The target is the phosphate-specific transport system accessory protein PhoU, from Verrucomicrobiota: MNPSRHILQDFDTGLESLRADVLMMASLTDRNLQNAMACLLDGNIELCAVAVADELEIDELEKKIDNDGVEILMRFQPVASDLRHVISTMKVSANLERIADQAVRVAQRARKLTMPSVAEDAHALGPMFMEATSLFRDSVRAFADEDVTLARSIKDRDREIDQINHDITDDFSEKMAVHPERITDYVNLIFIARHLERVGDHAKNIGEEAVYATEAEDIRHRRAEVPAEEPTS

The starting binder is a 118-residue nanobody: QVQLVETGGGLVQPGGSLKLSCAASGSTIRAYDMGWYRQAPGKQRELVATMYGAIITYSEDSVKGRFTISRDNAKNTVYLQMNSLKPEDTAVYYCNANNQLLPKLNYWGQGTQVTVSS

A model of the two together, with the target as the first chain:
Amino acid sequence: MNPSRHILQDFDTGLESLRADVLMMASLTDRNLQNAMACLLDGNIELCAVAVADELEIDELEKKIDNDGVEILMRFQPVASDLRHVISTMKVSANLERIADQAVRVAQRARKLTMPSVAEDAHALGPMFMEATSLFRDSVRAFADEDVTLARSIKDRDREIDQINHDITDDFSEKMAVHPERITDYVNLIFIARHLERVGDHAKNIGEEAVYATEAEDIRHRRAEVPAEEPTS
Amino acid sequence: QVQLVETGGGLVQPGGSLKLSCAASGSTIRAYDMGWYRQAPGKQRELVATMYGAIITYSEDSVKGRFTISRDNAKNTVYLQMNSLKPEDTAVYYCNANNQLLPKLNYWGQGTQVTVSS
């Protein structure tokens, strides 16, 4: 066998393994979000425990991706787009772990909301949870499919999550004034909204990594596009 | 492009056991939710068991305690251990690889026949 052909096969195998691991990590992170949502919105406390337990595998996958990524860089010294894909994959894995951590924090706070009187108020977070999950899924799809158009759309949608967080925080603050006996519950709901907003932030980071990894192949032949001046308000 | 090939089906008496294998090629099974489905004559295909990583994510109630899904990532193979087989387990068993985040990644094997005959 030609030694150069063997080295190229080992490199391709390493890249395929790295891609498989980041996709598995993303799928487990999505499951964490879904289980945290079911715990919060449906009162399914058992799924909170599952989300916490799954964090251990997610954390181990991040470590493995980091180690394997470094090994690929040291052994094969890839250049140009291959270098960017390895580095971007490692940064995506870091953001996936942070999203999974936010899902666990949602689950832990949701477990504290055992009173039925708060269940209707928790449902106000449903649309925000759905949007954060959608943004996360699209960021992963953009990275996996090298879809720059989808990746660029993430930034504006993250701003929408920020506004929802602001509006929900104001709403729950007003409800605390009317129901002072429920202050602890509303504080937990406000923190849950903040955790979801952070999911959006990390999804935006994943989208940015997708653009960076993909555009490096084309950016050297184009001037930076300057957006039209924003209208004065 | 994942190719899935099921083996291990056959004729077995009630109370017997079979172990089905699903060998995958073209990509690593680590990237997929792996599952076993079955379709009895004249019935719709139904989910038997699924797993992702080391986690069994579903087992159909009629097979809990009797069927166990497992996998060997080094051999790129998923298994279904079937114990205490009953005539109602008679079906074609299919291996599936899917990914909920990337829905276009959804692949099926050709199936293997399991017949439990009294």

The site is a helical surface where the target's nonpolar Leu23, Met24, Val140 and Ala144 lie among charged residues such as Asp30, Arg31, Glu57, Arg137 and Arg141. Numbering is sequential along each chain, with no antibody scheme. Every structure and binding outcome here is computed, not measured. Each mutant is compared with its parent, the best design so far.

Problem: Tell me whether changing the binder's threonine 57 to glutamine and leucine 101 to glutamate gains or loses affinity.

Solution: It loses predicted affinity. Thr57, in CDR2, has no lasting contact, but Leu101, in CDR3, nestles among target Ala26, Asp30, Arg137 and Val140, its backbone hydrogen-bonded to Arg141. The mutant cannot be placed reliably. Burying a carboxylate there may be costly, though the two mutations are not separated.

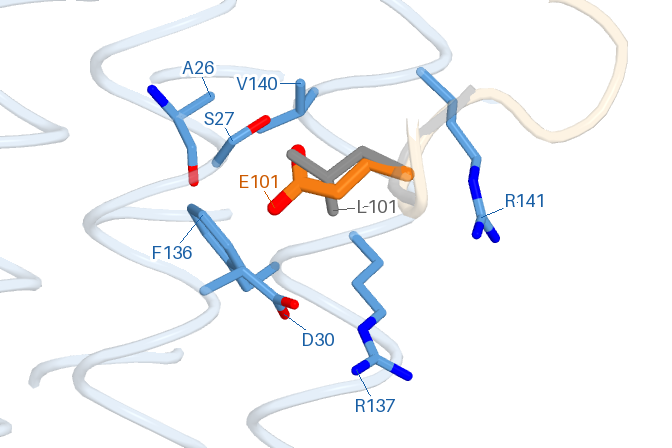
Leucine 101 (gray) to glutamate (orange) is overlaid on the parent's pose, with target Asp30, Arg137 and Val140 in blue. The close-ups each come from a single predicted structure, whose polar contacts are dashed; the text goes by what most predictions agree on, which may be fewer bonds.

Problem: Is arginine 30 to glutamate, in CDR1, something I'd regret ordering?

Solution: Probably; predicted binding gets worse. Arg30 rests against target Met24, and the mutant finds no dependable pose. Arginine's long aliphatic stem may supply useful packing in this parent.

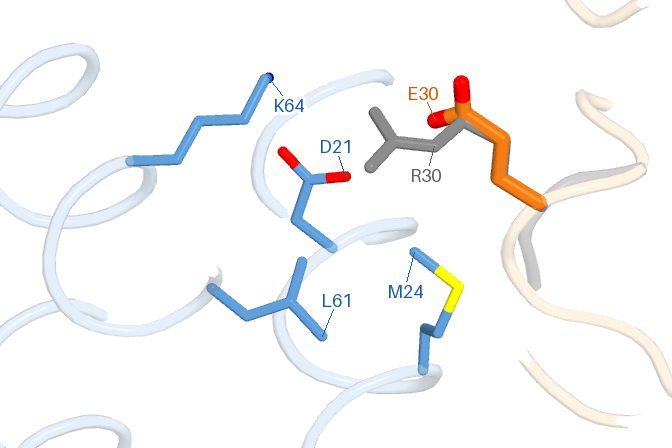
Arginine 30 to glutamate is overlaid on the parent's pose near target Asp21 and Met24.

Problem: Will arginine 30 to tyrosine let the binder engage more strongly?

Solution: No, less strongly, by prediction. An aromatic ring could in principle cover target Met24, but no trustworthy pose emerges, so the contacts leave this loss unexplained.

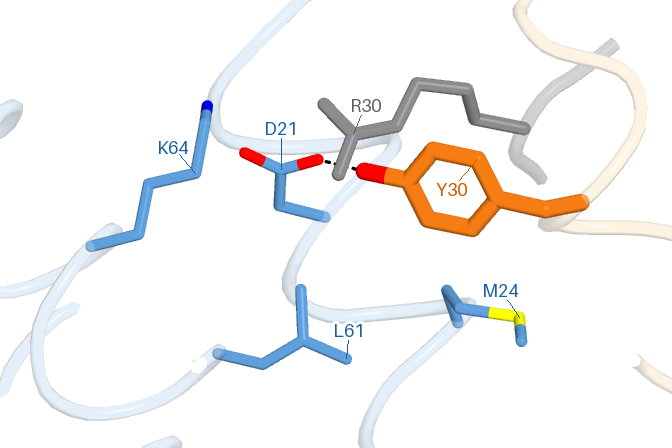
Arginine 30 to tyrosine appears beside target Met24 and Leu61.

Problem: True or false: threonine 28 to asparagine, in CDR1, makes a weaker binder.

Solution: False; it is predicted to be stronger and becomes the parent. Thr28 only grazes target Ala20, whereas Asn28 lies against Met24 and hydrogen-bonds to Glu57. The pose shifts, giving binder Arg30 a salt bridge to target Asp54 while bringing it near the target's positive Arg31. The new polar pairings plausibly outweigh that repulsion.

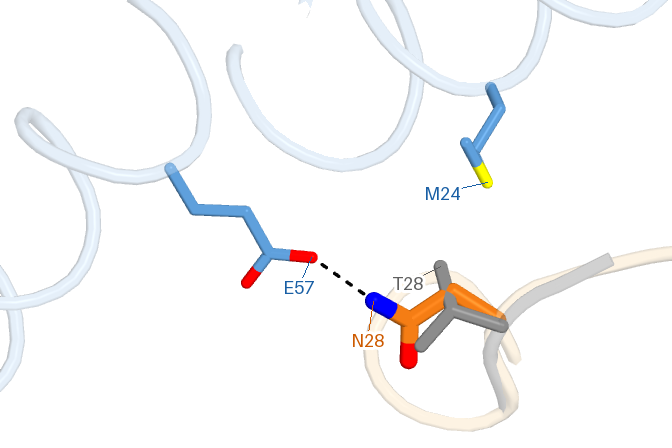
Threonine 28 to asparagine is shown by target Met24 and Glu57, with the old binder laid onto the new pose.

Problem: Estimate whether arginine 30 to tyrosine, with glutamine 100 to glutamate in CDR3, improves, impairs or maintains binding.

Solution: It is expected to impair binding severely. Arg30 now forms salt bridges with target Asp54 and Glu57 and a backbone hydrogen bond to Arg31, while binder Gln100 has a backbone hydrogen bond to target Arg141. The mutant's placement is uncertain, and neither mutation can be blamed alone.

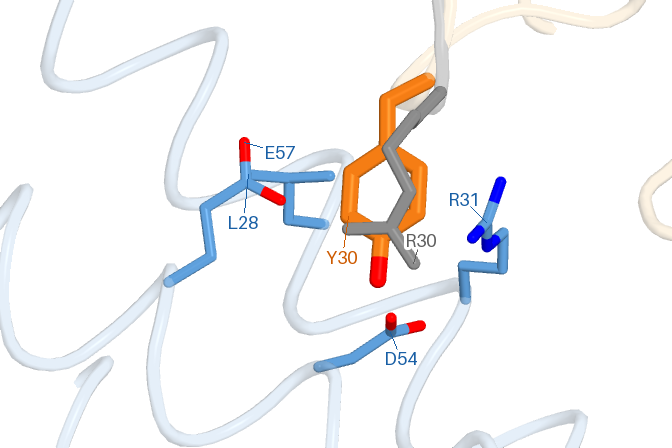
Arginine 30 to tyrosine is overlaid on the parent's pose near target Arg31, Asp54 and Glu57.

Problem: Tell me whether the leucine 101 to tryptophan mutant gains or loses affinity.

Solution: Predicted affinity falls sharply. Leucine fits between target Ala26, Asp30, Arg137 and Val140, while tryptophan yields no convincing pose. Both are hydrophobic, so the indole is probably too bulky.

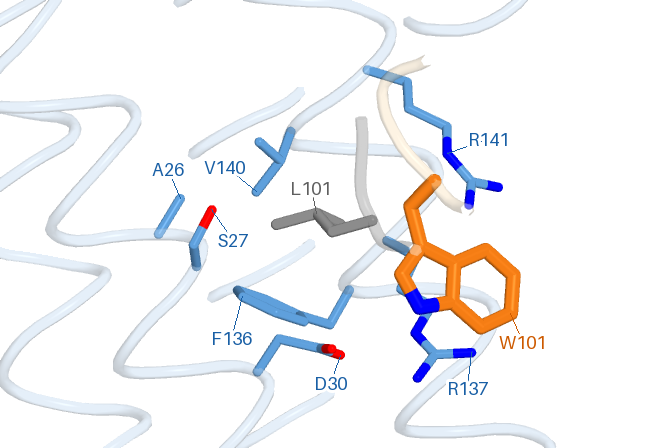
Leucine 101 to tryptophan is overlaid on the parent's pose among target Ala26, Arg137 and Val140.

Problem: Would I regret ordering arginine 30 to serine?

Solution: Probably; modelled binding weakens. Short, neutral serine cannot reproduce the salt bridges to target Asp54 and Glu57. That may matter in this parent, though there is no reliable pose to check.

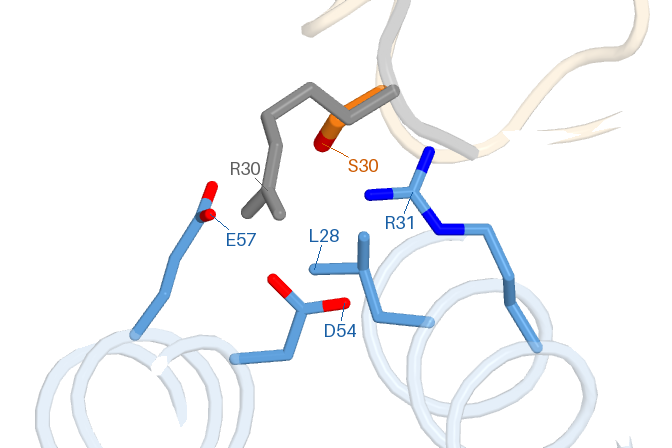
Arginine 30 to serine is overlaid on the parent's pose near target Asp54 and Glu57.

Problem: Will leucine 102 to valine, in CDR3, strengthen the binder's hold?

Solution: No, the predicted hold is weaker. Leu102 leans on target Leu23 and Arg141, and the mutant has no clear placement. Valine, a carbon shorter, may not reach far enough.

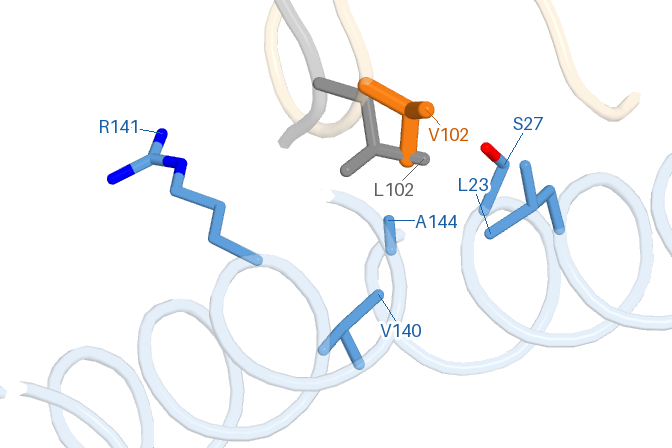
Leucine 102 to valine appears with target Leu23 and Arg141.

Problem: True or false: leucine 102 to glutamate weakens binding.

Solution: True, and the predicted loss is large. Glutamate might seem a partner for target Arg141, but no credible pose results. Putting a charge against the target's nonpolar Leu23 probably costs more than merely shortening the side chain.

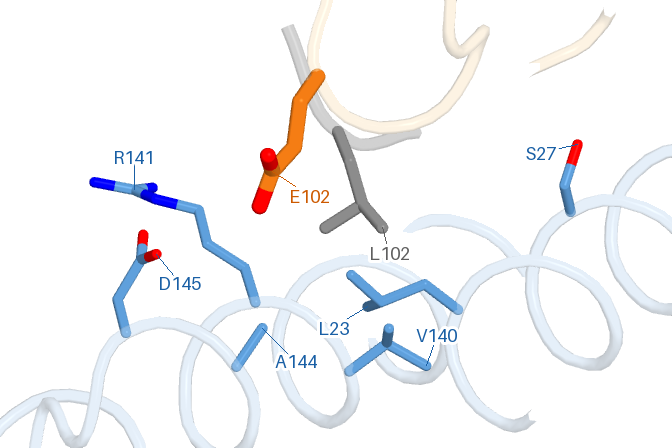
Leucine 102 to glutamate appears with target Leu23, Arg141 and Asp145.

Problem: Estimate what arginine 30 to threonine does to binding.

Solution: It is predicted to impair it. As with serine, the pose is unresolved, and a small hydroxyl side chain seemingly offers nothing in exchange for the pairing with target Asp54 and Glu57.

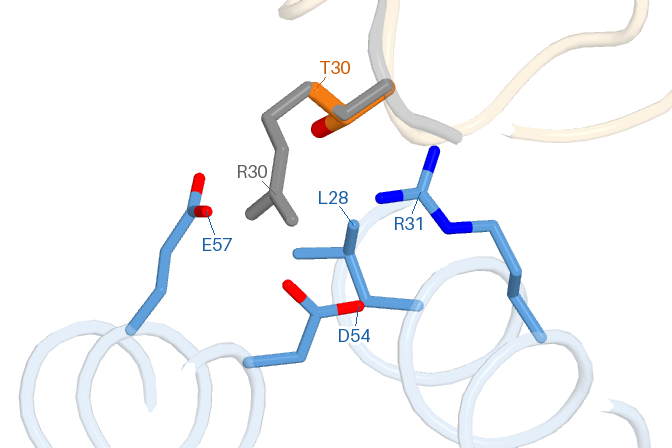
Arginine 30 to threonine is overlaid on the parent's pose near target Asp54 and Glu57.

Problem: Tell me whether alanine 31 to glycine, in CDR1, gains or loses affinity.

Solution: Computed affinity drops. Binder Ala31 touches target Leu28, and the mutant cannot be positioned with confidence. Glycine removes a methyl group and loosens the backbone; either could be responsible.

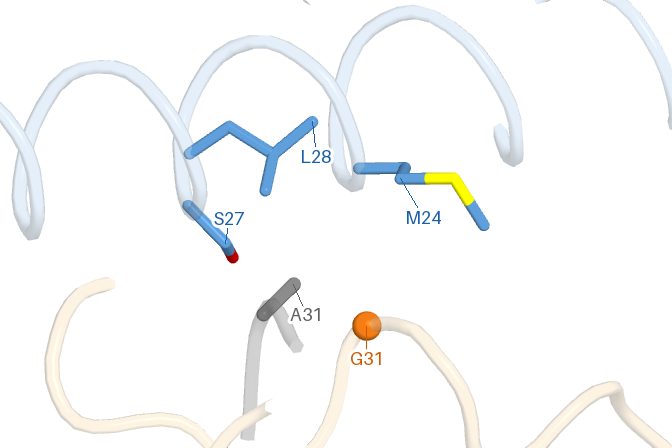
Alanine 31 to glycine appears with target Met24, Ser27 and Leu28.

Problem: Is tyrosine 52 to asparagine, in CDR2, an order I'd regret?

Solution: No, predicted binding improves, and this mutant becomes the parent. Tyr52 simply lies against target Arg31. Asn52 keeps that contact and adds a hydrogen bond, a likely source of the gain, since an amide oxygen is a good acceptor for arginine.

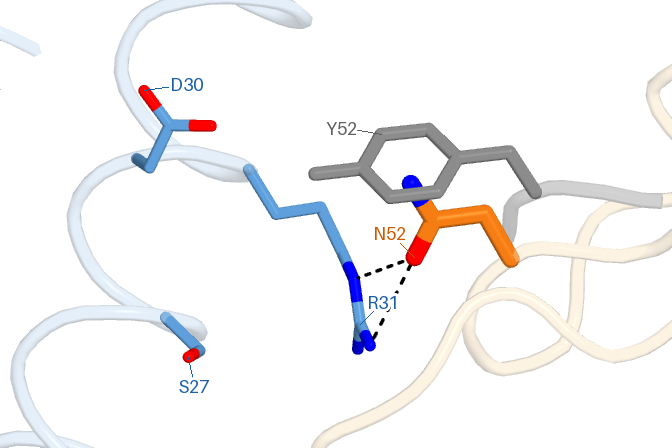
Tyrosine 52 to asparagine appears with target Asp30 and Arg31.

Problem: Will leucine 102 to phenylalanine let the binder engage more strongly?

Solution: Yes, according to the prediction, and the mutation is carried forward. In this parent Leu102 contacts only target Leu23, whereas Phe102 also reaches Val140, Arg141 and Ala144. The ring's broader coverage apparently repays a lost salt bridge between binder Lys104 and target Asp145.

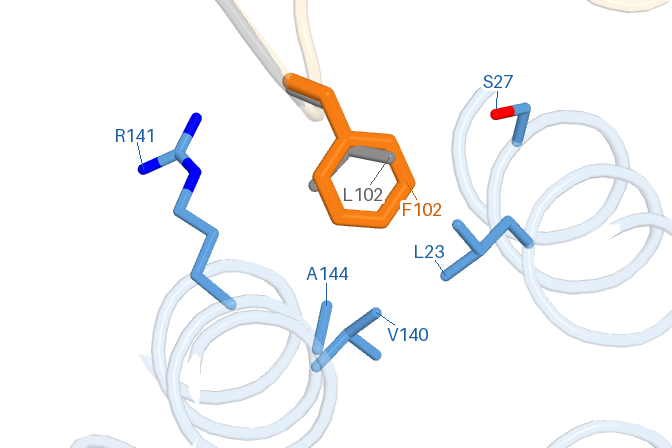
Leucine 102 to phenylalanine appears with target Leu23, Val140, Arg141 and Ala144.

Problem: True or false: leucine 101 to isoleucine makes a weaker binder.

Solution: False; predicted binding barely shifts, and the parent keeps leucine. Isoleucine, the same size, preserves all of leucine's contacts. New packing of binder Ile55 against target Gln34, and binder Gln100 against target Arg137, brings no evident benefit.

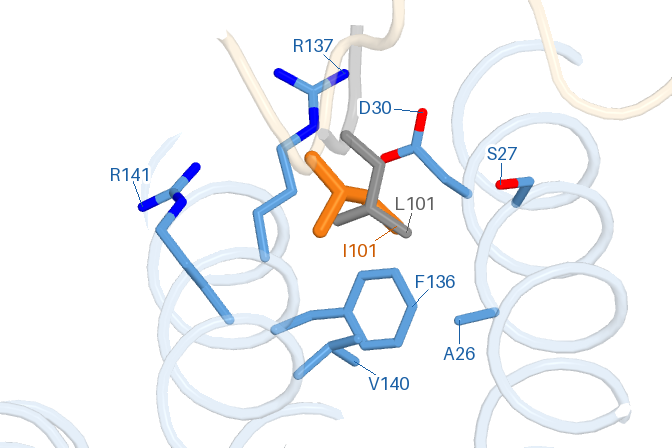
Leucine 101 to isoleucine appears with target Ala26, Asp30, Arg137 and Val140.

Problem: Estimate whether arginine 30 to glutamate, with isoleucine 56 to proline in CDR2, improves, impairs or maintains binding.

Solution: It is expected to improve binding, and both mutations join the parent. Glu30 keeps the backbone hydrogen bond to target Arg31 and gains packing against Met24, but trades a salt bridge with Glu57 for a like-charge encounter. Neither Ile56 nor Pro56 holds a steady target contact. Proline might stiffen the loop, but the contacts do not settle the cause, and neither mutation earns sole credit. Glutamate alone fared worse in the starting design, so context seems to matter.

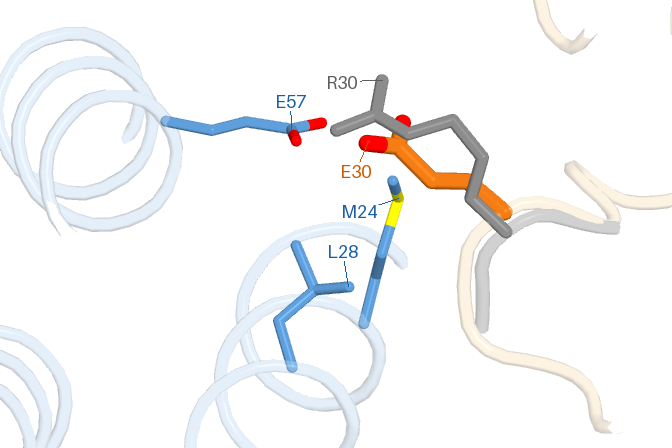
Arginine 30 to glutamate appears with target Met24, Leu28 and Glu57.

Problem: Tell me whether leucine 101 to isoleucine gains or loses affinity in this parent.

Solution: It loses predicted affinity, so leucine stays. Ile101 gives up the contact with target Arg137, and binder Gln100 loses its backbone hydrogen bond to target Arg141, although binder Glu30 picks up target Leu28. Branching close to the backbone may suit this version of the interface less well.

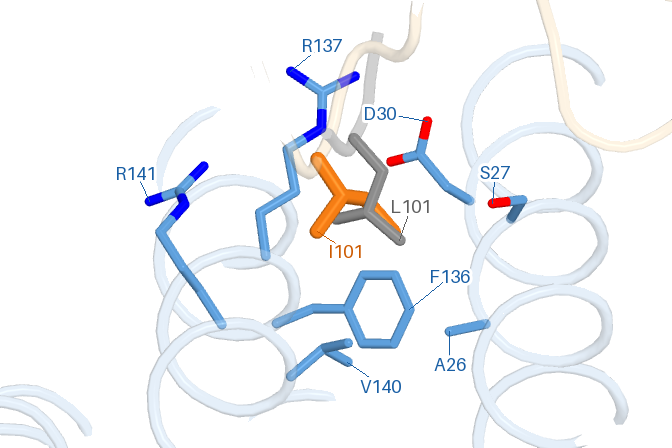
Leucine 101 to isoleucine appears with target Arg137, Val140 and Arg141.

The best design overall carries Asn28, Glu30, Asn52, Pro56 and Phe102. It is predicted to bind far better than the start, with moderate confidence in its modelled interface.

Its sequence is: QVQLVETGGGLVQPGGSLKLSCAASGSNIEAYDMGWYRQAPGKQRELVATMNGAIPTYSEDSVKGRFTISRDNAKNTVYLQMNSLKPEDTAVYYCNANNQLFPKLNYWGQGTQVTVSS

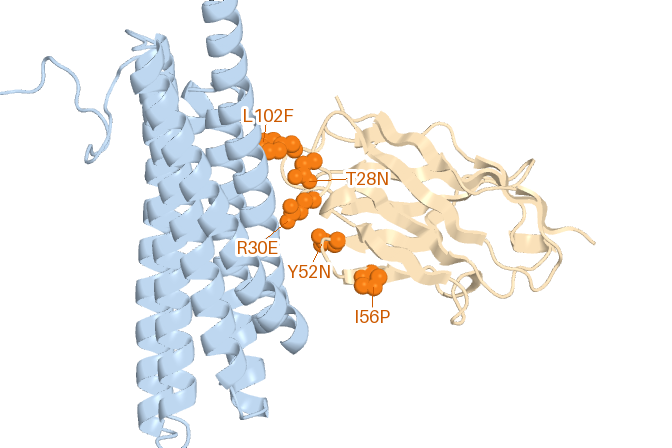
The final complex shows the target in pale blue and the binder in pale orange, with mutated side chains as orange spheres.

What does this target want? The predictions favor two hydrophobic anchors in CDR3: leucine at 101, between target Ala26 and Val140, and phenylalanine at 102, across target Leu23, Val140 and Ala144. Backbone hydrogen bonds from binder positions 100 and 101 to target Arg141 accompany them. Asparagine is favored at binder position 28, beside target Met24, and at 52, where it hydrogen-bonds to target Arg31.

The predictions disfavor tryptophan at binder position 101, valine or glutamate at 102, and glycine at 31. Glutamate at 101 is suspect too, and isoleucine there is at best neutral. At position 30, tyrosine, serine and threonine all trail arginine, and glutamate comes out ahead only in a later parent, together with Pro56.